The site on this BolA family transcriptional regulator posed a problem of mixed chemistry. Its β-strands placed charged side chains beside aliphatic ones, and the neighboring loops and short helix presented backbone polar groups, prolines and a histidine. A binder had to cover the nonpolar parts while providing partners for the polar groups it buried. All complexes described here were predicted structures, and effects on binding were inferred by computation rather than measured.

Target sequence: MNADTIRELIQSGLPGADVRVLGDDGAHFEAVVIAPQFTGRSLVQRHQQVYACLGERMRAEIHALQLRTLSPEEVHKPS

Starting nanobody (VHH) sequence: QVQLVESGGGLVQAGGSLRLSCAASGYPFSDLVMGWYRQAPGKERELVAGIGAFSGTTYYADSVKGRFTISRDNAKNTVYLQMNSLKPEDTAVYYCAAVPISLTLRSYWGQGTQVTVSS

Structure prediction before any mutation:
Amino acid sequence: MNADTIRELIQSGLPGADVRVLGDDGAHFEAVVIAPQFTGRSLVQRHQQVYACLGERMRAEIHALQLRTLSPEEVHKPS
Amino acid sequence: QVQLVESGGGLVQAGGSLRLSCAASGYPFSDLVMGWYRQAPGKERELVAGIGAFSGTTYYADSVKGRFTISRDNAKNTVYLQMNSLKPEDTAVYYCAAVPISLTLRSYWGQGTQVTVSS
């Protein structure tokens, strides 16, 4: 499992999203996902959408995945 | 560090058009989520339009949909805002904004360019 595979799965499952995945050690991954589909959704709902892109089997294999999920409106806000 | 330089602002009659440009440097342009914001006197800065880094997906505030078009030219490291059918309510300082897709998601801003729409 590598970062490019995770990125491709997320992009395929969330059309129009900007996705960056880091973690070339094959064990610990961090992903930034900016998607219009996240507008009005809770953090839990957004993470569930991302995990759905990876499938149940792949979600179990990606044990250490940190997620930053934003809607387009949130990208330029101070946090 | 991301440096942003806006141009193209000015005075225009209602119903007219302007095209804003924003040249970016200091960071790989293809990794930047780009946007245009505006601030009228006495108002908070508001998002006008945004464009994704990799996806090219666009977003528009409801007040400008159908009139404004955001685009990017990665060969020129430049984002554009085509503003058509301008109204006096569009009068504001327009700011270019950039966010590198990274874990920090920090915003970088230009100095702004004035757009004034006379009736």

Residues were numbered sequentially along each chain, without an antibody numbering scheme. In the starting model, CDR2 hydrogen bonded to target G16 and D18, CDR1 formed a salt bridge with target R20, and CDR3 lay across the strands. Several binder side chains surrounded target V75 and H76. Each variant was built from, and compared with, the best design so far.

S55K/A97G decreased predicted affinity. In CDR2, S55 had hydrogen bonded to the backbone of target G16 and to target D18, whereas the lysine only grazed D18 despite its complementary charge. Glycine at CDR3 position 97 gave up the methyl group that had rested against target H76. Either loss could have contributed, and the starting design was retained.

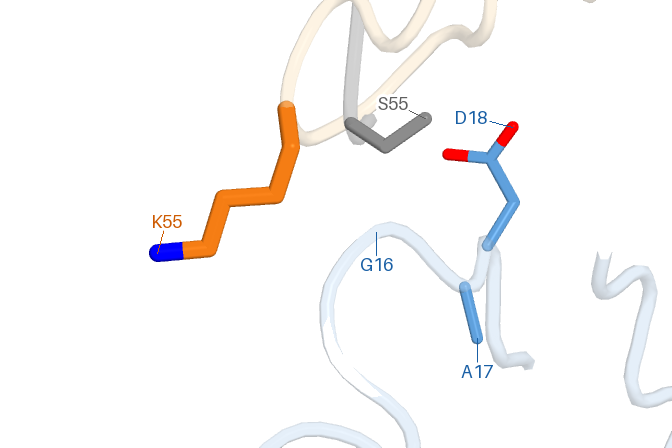
S55K is shown near target G16, A17 and D18, with the old side chain in gray, the new one in orange and target residues in blue. Dashes in these pictures mark polar contacts in a single prediction; only those that persist from model to model count as bonds in the text.

The CDR1 pair D31E/G35T was predicted to be neutral. Glutamate preserved the salt bridge to target R20, and threonine added a hydrogen bond and packing at target H76, which glycine had scarcely reached. Binder V33, F54 and I101 each lost some packing, perhaps offsetting that gain. Neither substitution was kept.

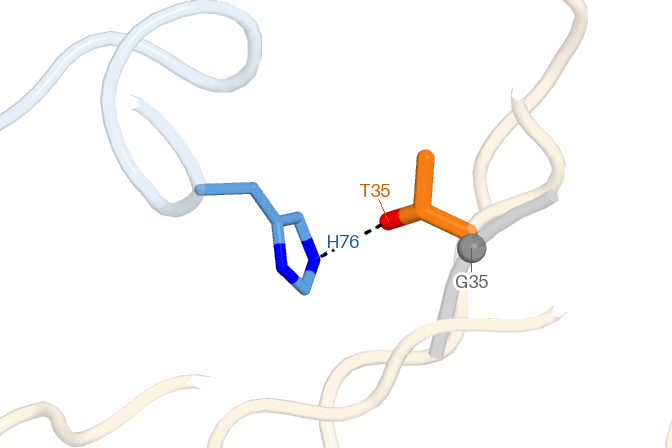
G35T is shown beside target H76.

With I101M/L103F in CDR3, predicted affinity increased. Methionine retained contact with target D18 and I34, reached V19 and V32, and hydrogen bonded to R20 through its backbone. Phenylalanine kept the backbone hydrogen bond to target R68 and spread over E30, A31, V32 and Q66 through R68. A flexible chain and a broad ring plausibly covered the strands better than the branched residues had, although their contributions were not separated. This variant became the best design so far.

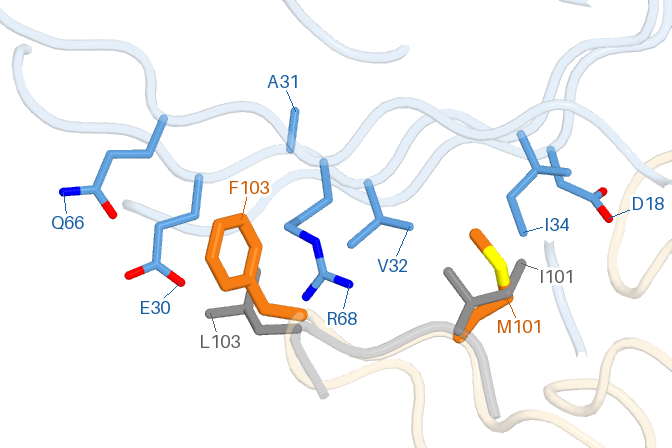
I101M and L103F are shown with target D18, E30, A31, V32, I34, Q66 and R68.

F103Y/L105F, also in CDR3, was predicted to be deleterious. Tyrosine remained against target V32 and R68 but lost E30, A31, Q66 and L67, suggesting that its hydroxyl did not fit where the unsubstituted ring had lain. F105 added target I34 to the leucine's contacts with V32, R68 and L70, without rescuing the variant.

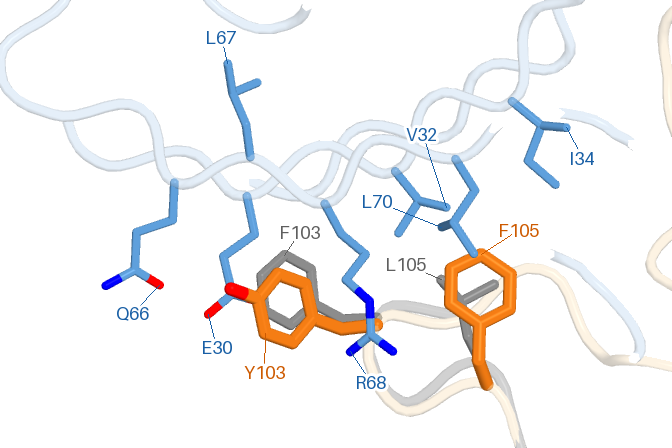
F103Y and L105F are shown with target E30, V32, I34, Q66, R68 and L70.

G35N/A53Y was predicted to be severely damaging. Before substitution, G35 had lain just within reach of target H76, and the backbone of A53 in CDR2 had hydrogen bonded to target D18. The variant could not be placed reliably on the target, so crowding by either larger side chain remained a conjecture.

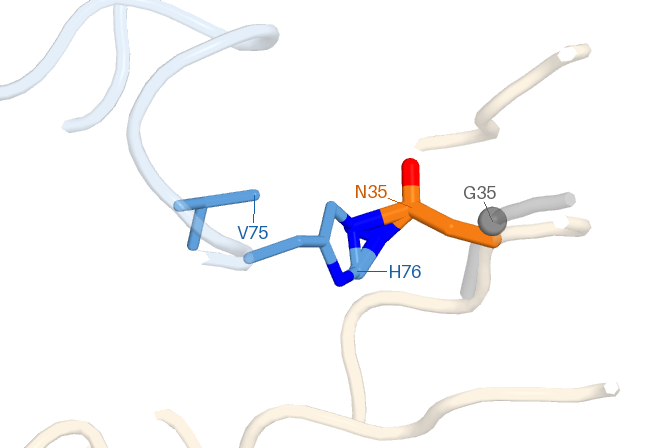
G35N is shown with target V75 and H76.

Predicted affinity fell sharply with G35R/S107D. Both G35 and the CDR3 residue S107 had made marginal contact with target H76, and again no dependable binding geometry emerged. Since threonine had been accommodated at position 35, a limit on side-chain length there was plausible, but the partner substitutions could also have been responsible.

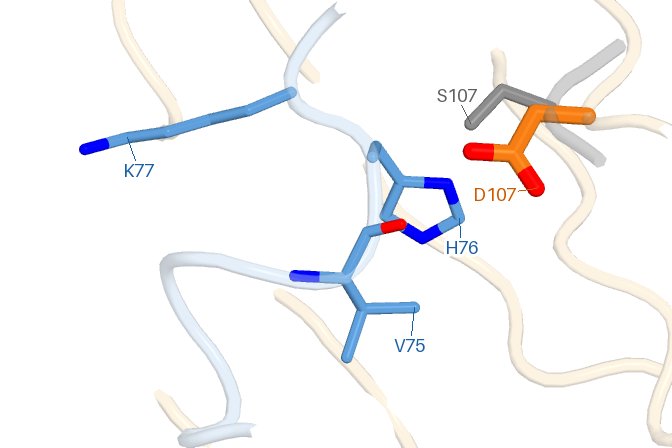
S107D is shown near target V75, H76 and K77, with the variant superposed on the earlier design's pose.

D31T/F54Y lowered predicted affinity. Uncharged threonine lost the salt bridge to target R20 and found no consistent partner. In CDR2, tyrosine kept the backbone hydrogen bond and packing at target D18 but lost the phenylalanine's contacts with V19 and R20. Both substitutions thus appeared to loosen the hold on the same strand.

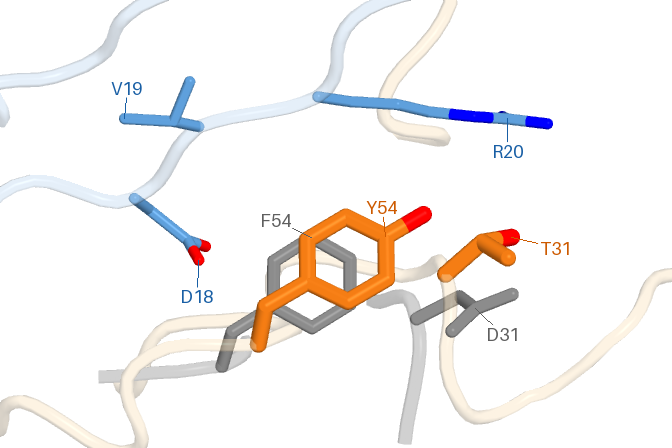
D31T and F54Y are shown with target D18, V19 and R20.

Y27I/F54M was predicted to be damaging. Isoleucine in CDR1 gave up the tyrosine's glancing contact with target R20. M54 retained only the backbone hydrogen bond to target D18, with none of the former packing along D18, V19 and R20. Hydrophobicity alone therefore seemed insufficient at position 54, where a flat ring may have fitted better.

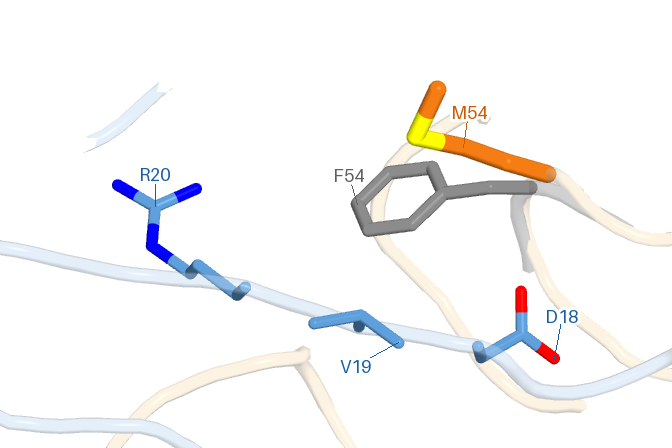
F54M is shown with target D18, V19 and R20.

For T57E/F103N, predicted affinity decreased. Glutamate in CDR2 lost the threonine's hydrogen bond to the backbone of target G16. Asparagine gained a hydrogen bond to target E30 and kept the backbone bond to R68, but left most of the phenylalanine's footprint uncovered. The new polar contact apparently did not repay these combined losses.

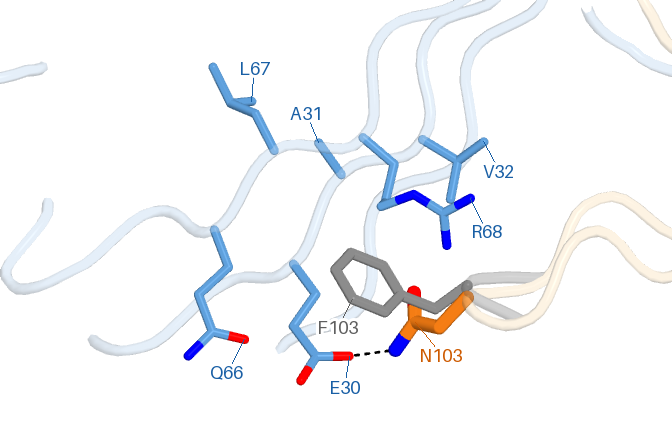
F103N is shown with target E30, A31, V32, Q66, L67 and R68.

The CDR3 substitutions V99I/F103D were predicted to be deleterious. Isoleucine touched target V75 and H76 as valine had, whereas aspartate made no persistent contact, possibly because target E30 repelled it. The binder also shifted on the target, losing the salt bridge from its D31 to target R20 while its framework residue Y37 gained hydrogen bonds to target H76.

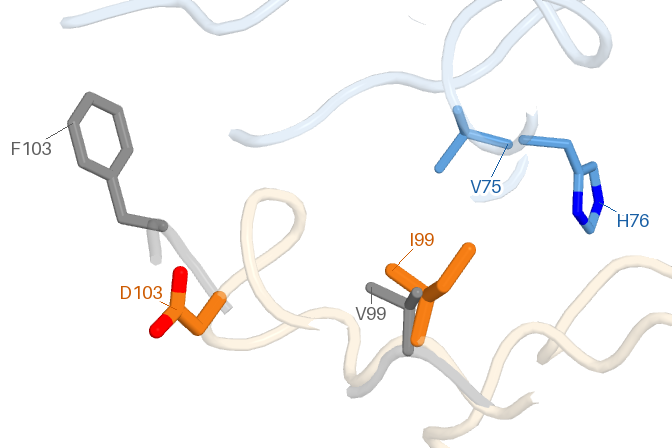
V99I and F103D are shown with target V75 and H76, with the old binder superposed on the new pose.

A large decrease in predicted affinity followed F54I/S55Y. Isoleucine preserved the contacts with target D18 and V19 but not R20. Tyrosine lay against target Q11, G16 and A17 and formed none of the serine's hydrogen bonds. Added bulk in this CDR2 turn seemed a poor exchange for short polar interactions.

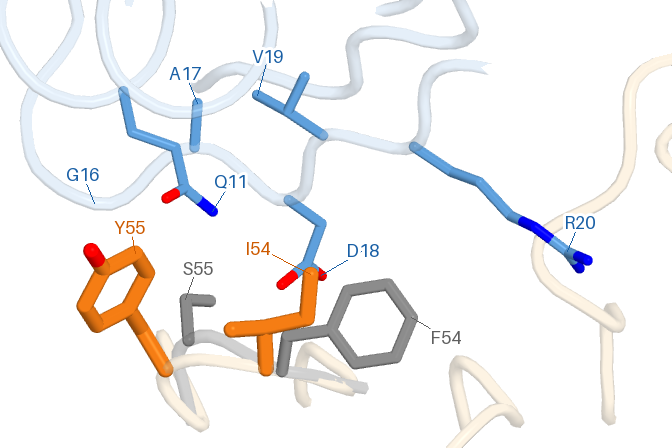
F54I and S55Y are shown with target Q11 and G16 through R20.

D31W/A97S was predicted to be tolerated, with essentially no net change. Tryptophan replaced the salt bridge to target R20 with packing, while serine stayed against target H76 and added a hydrogen bond to it. Binder Y37, S107 and W109 also gained contacts along target H76 to P78. The salt bridge was thus dispensable in this combination, which was not carried forward.

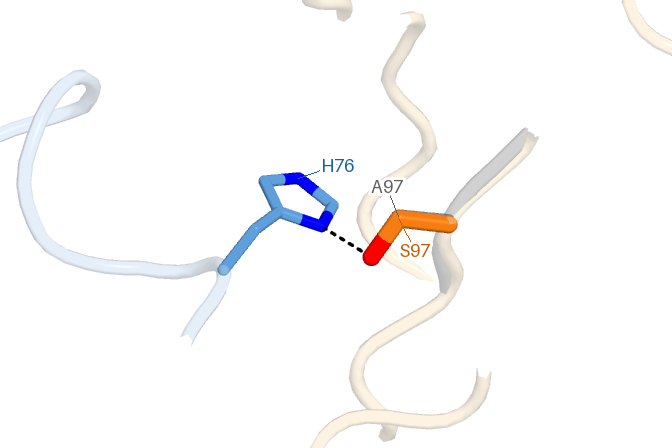
A97S is shown beside target H76.

F54R/S55R strongly reduced predicted affinity. Neither arginine formed a salt bridge with target D18, and only their backbone hydrogen bonds to it survived. The ring packing of F54 and the bond from S55 to target G16 disappeared, as did the salt bridge of binder D31. Opposite charge apparently offered little without suitable geometry.

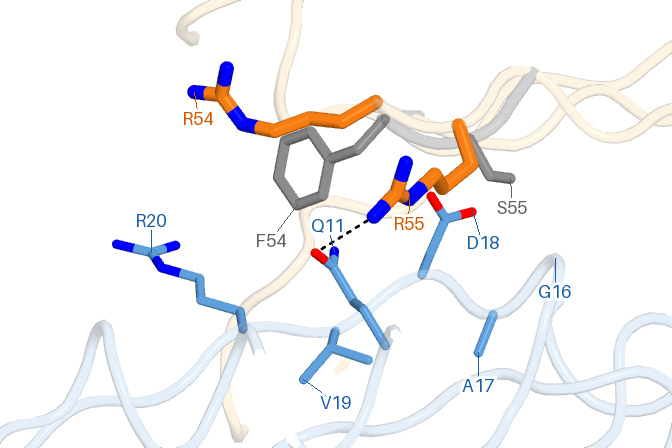
F54R and S55R are shown with target Q11 and G16 through R20.

In CDR2, G52Y/T57D was predicted to be damaging. Tyrosine contacted target D18 and I34, where glycine had only skimmed D18. However, aspartate lost the threonine's hydrogen bond to target G16, and binder S55 lost hydrogen bonds to target G16 and D18. Either the bulky ring or the new charge may have unsettled the turn.

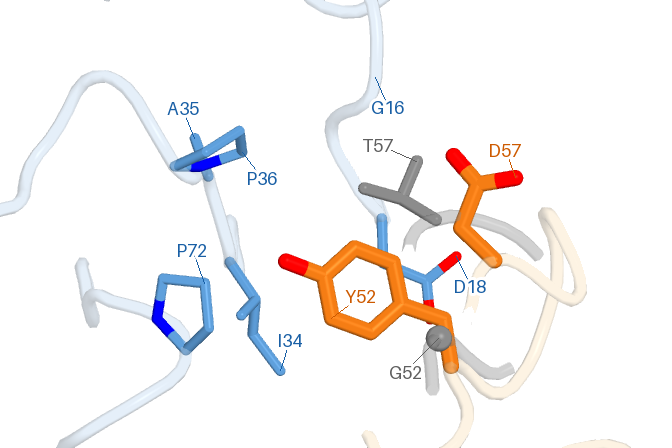
G52Y and T57D are shown with target G16, D18, I34, P36 and P72.

Predicted affinity dropped steeply with S55N/F103L. Asparagine hydrogen bonded to the backbones of target G16 and A17 but lacked the serine's side-chain bond to D18. Leucine, the original residue at position 103, contacted target E30 and R68 while leaving A31, V32, Q66 and L67 uncovered. Both losses offered plausible explanations, even though the replacements were chemically conservative.

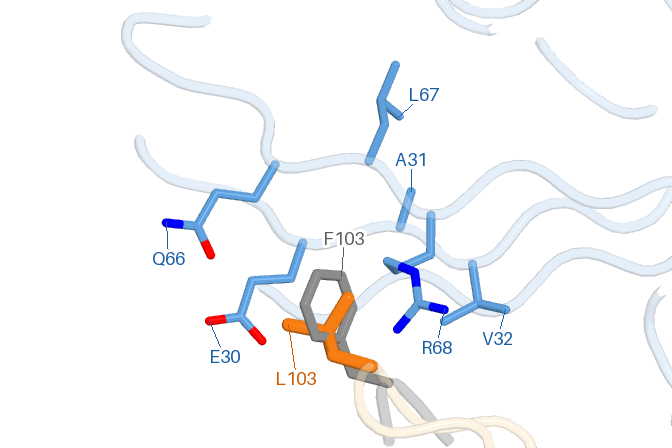
F103L is shown with target E30, A31, V32, Q66, L67 and R68.

F54W/S55K was predicted to be highly deleterious. Tryptophan did not reproduce the phenylalanine's packing along target D18 to R20, so aromaticity alone seemed inadequate. Lysine touched target G16 but, of the serine's hydrogen bonds, kept only the one from its backbone to D18. The best design so far still carried only I101M/L103F.

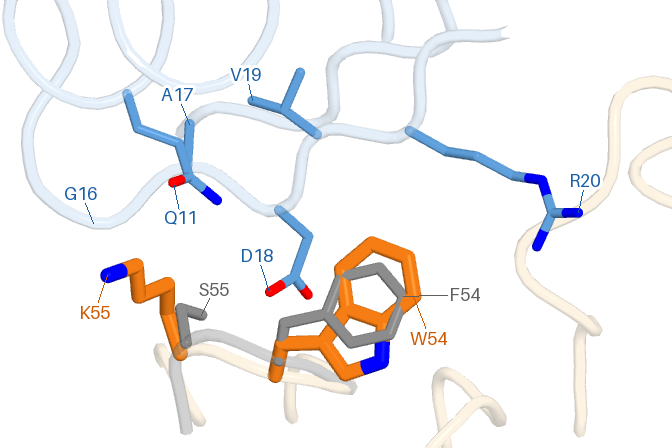
F54W and S55K are shown with target Q11 and G16 through R20.

G52L/S107E increased predicted affinity. Leucine reached target D18 and I34, as tyrosine had, but the hydrogen bonds of binder S55 survived, suggesting that it filled the space without crowding the turn. Glutamate made only slight contact with target H76 and K77, and binder Y37 gained a hydrogen bond to the backbone of target H76. The contacts pointed toward leucine as the main contributor, although it was not tested alone. Both substitutions were carried forward.

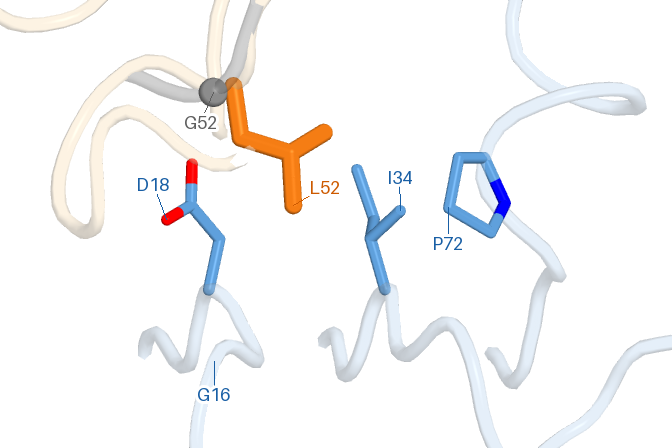
G52L is shown with target G16, D18, I34 and P72.

Y59W/E107T was predicted to be advantageous. In CDR2, tryptophan rested against target P72 as tyrosine had, so its contacts revealed no clear gain. Threonine settled against target H76 and hydrogen bonded to the backbone of K77, perhaps because a short hydroxyl-bearing side chain suited this loop better than glutamate. Binder V33 gained a backbone hydrogen bond to target H76, and the bond from Y37 moved to the histidine side chain. The variant became the best design so far.

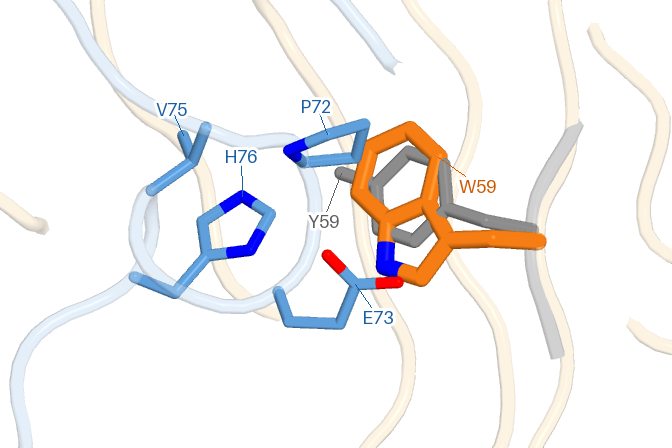
Y59W is shown with target P72, E73, V75 and H76.

A53P/A97R left predicted affinity about unchanged. Proline, which has no amide hydrogen, lost the backbone hydrogen bond to target D18. Arginine traded the alanine's packing against target H76 for a hydrogen bond to the backbone of V75 and contact with P78. Neighboring contacts with the histidine rearranged, and gains and losses appeared to cancel. Neither substitution was retained.

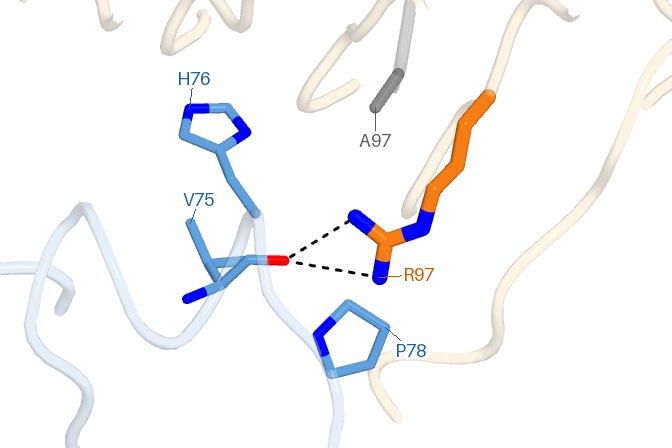
A97R is shown with target V75, H76 and P78.

The best design overall carried G52L/Y59W/I101M/L103F/S107T. Its modelled interface was of high confidence, and its predicted affinity was much greater than that of the starting nanobody.

Final sequence: QVQLVESGGGLVQAGGSLRLSCAASGYPFSDLVMGWYRQAPGKERELVAGILAFSGTTWYADSVKGRFTISRDNAKNTVYLQMNSLKPEDTAVYYCAAVPMSFTLRTYWGQGTQVTVSS

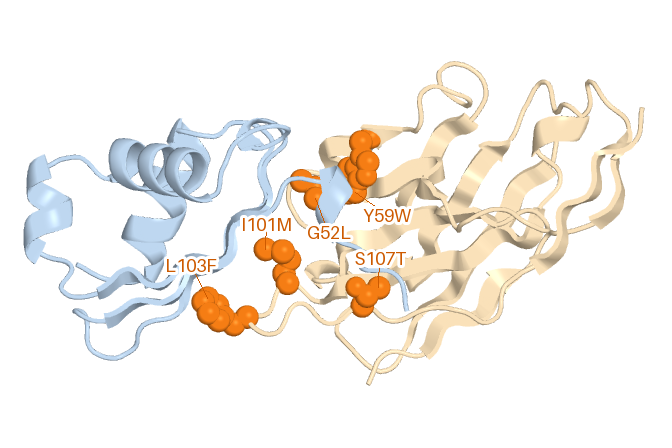
The final complex is shown with the target in pale blue, the binder in pale orange and side chains that differ from the start as orange spheres.

Taken together, the predictions favored a binder that engaged three parts of this target, although paired substitutions left individual preferences uncertain. At target G16 to R20, they favored a CDR2 turn with phenylalanine at binder position 54 and small hydroxyl-bearing residues at 55 and 57. Every variant that replaced one of these was predicted to bind less well, including those that offered positive charge to target D18. Leucine at binder position 52 suited the space beside target D18 and I34. An acidic residue at binder position 31 paired with target R20, but was not indispensable.

Across the strands bearing target V32, I34 and R68, the predictions favored broad nonpolar coverage from CDR3, with methionine at 101, phenylalanine at 103 and leucine at 105, supported by backbone hydrogen bonds to target R20 and R68. Smaller, more polar or acidic replacements for binder F103 all covered less of this surface and appeared only in disfavored variants.

Along target P72 to K77, the favored arrangement placed an aromatic residue at binder position 59 against the proline, and surrounded target H76 with binder V33, Y37, V99, T107 and W109. Position 97 accepted varied side chains, whereas position 35 appeared safest as glycine or threonine. Above all, the predictions argued against giving up the short hydrogen bonds of CDR2 or the fit of the two phenylalanines in exchange for extra bulk or charge.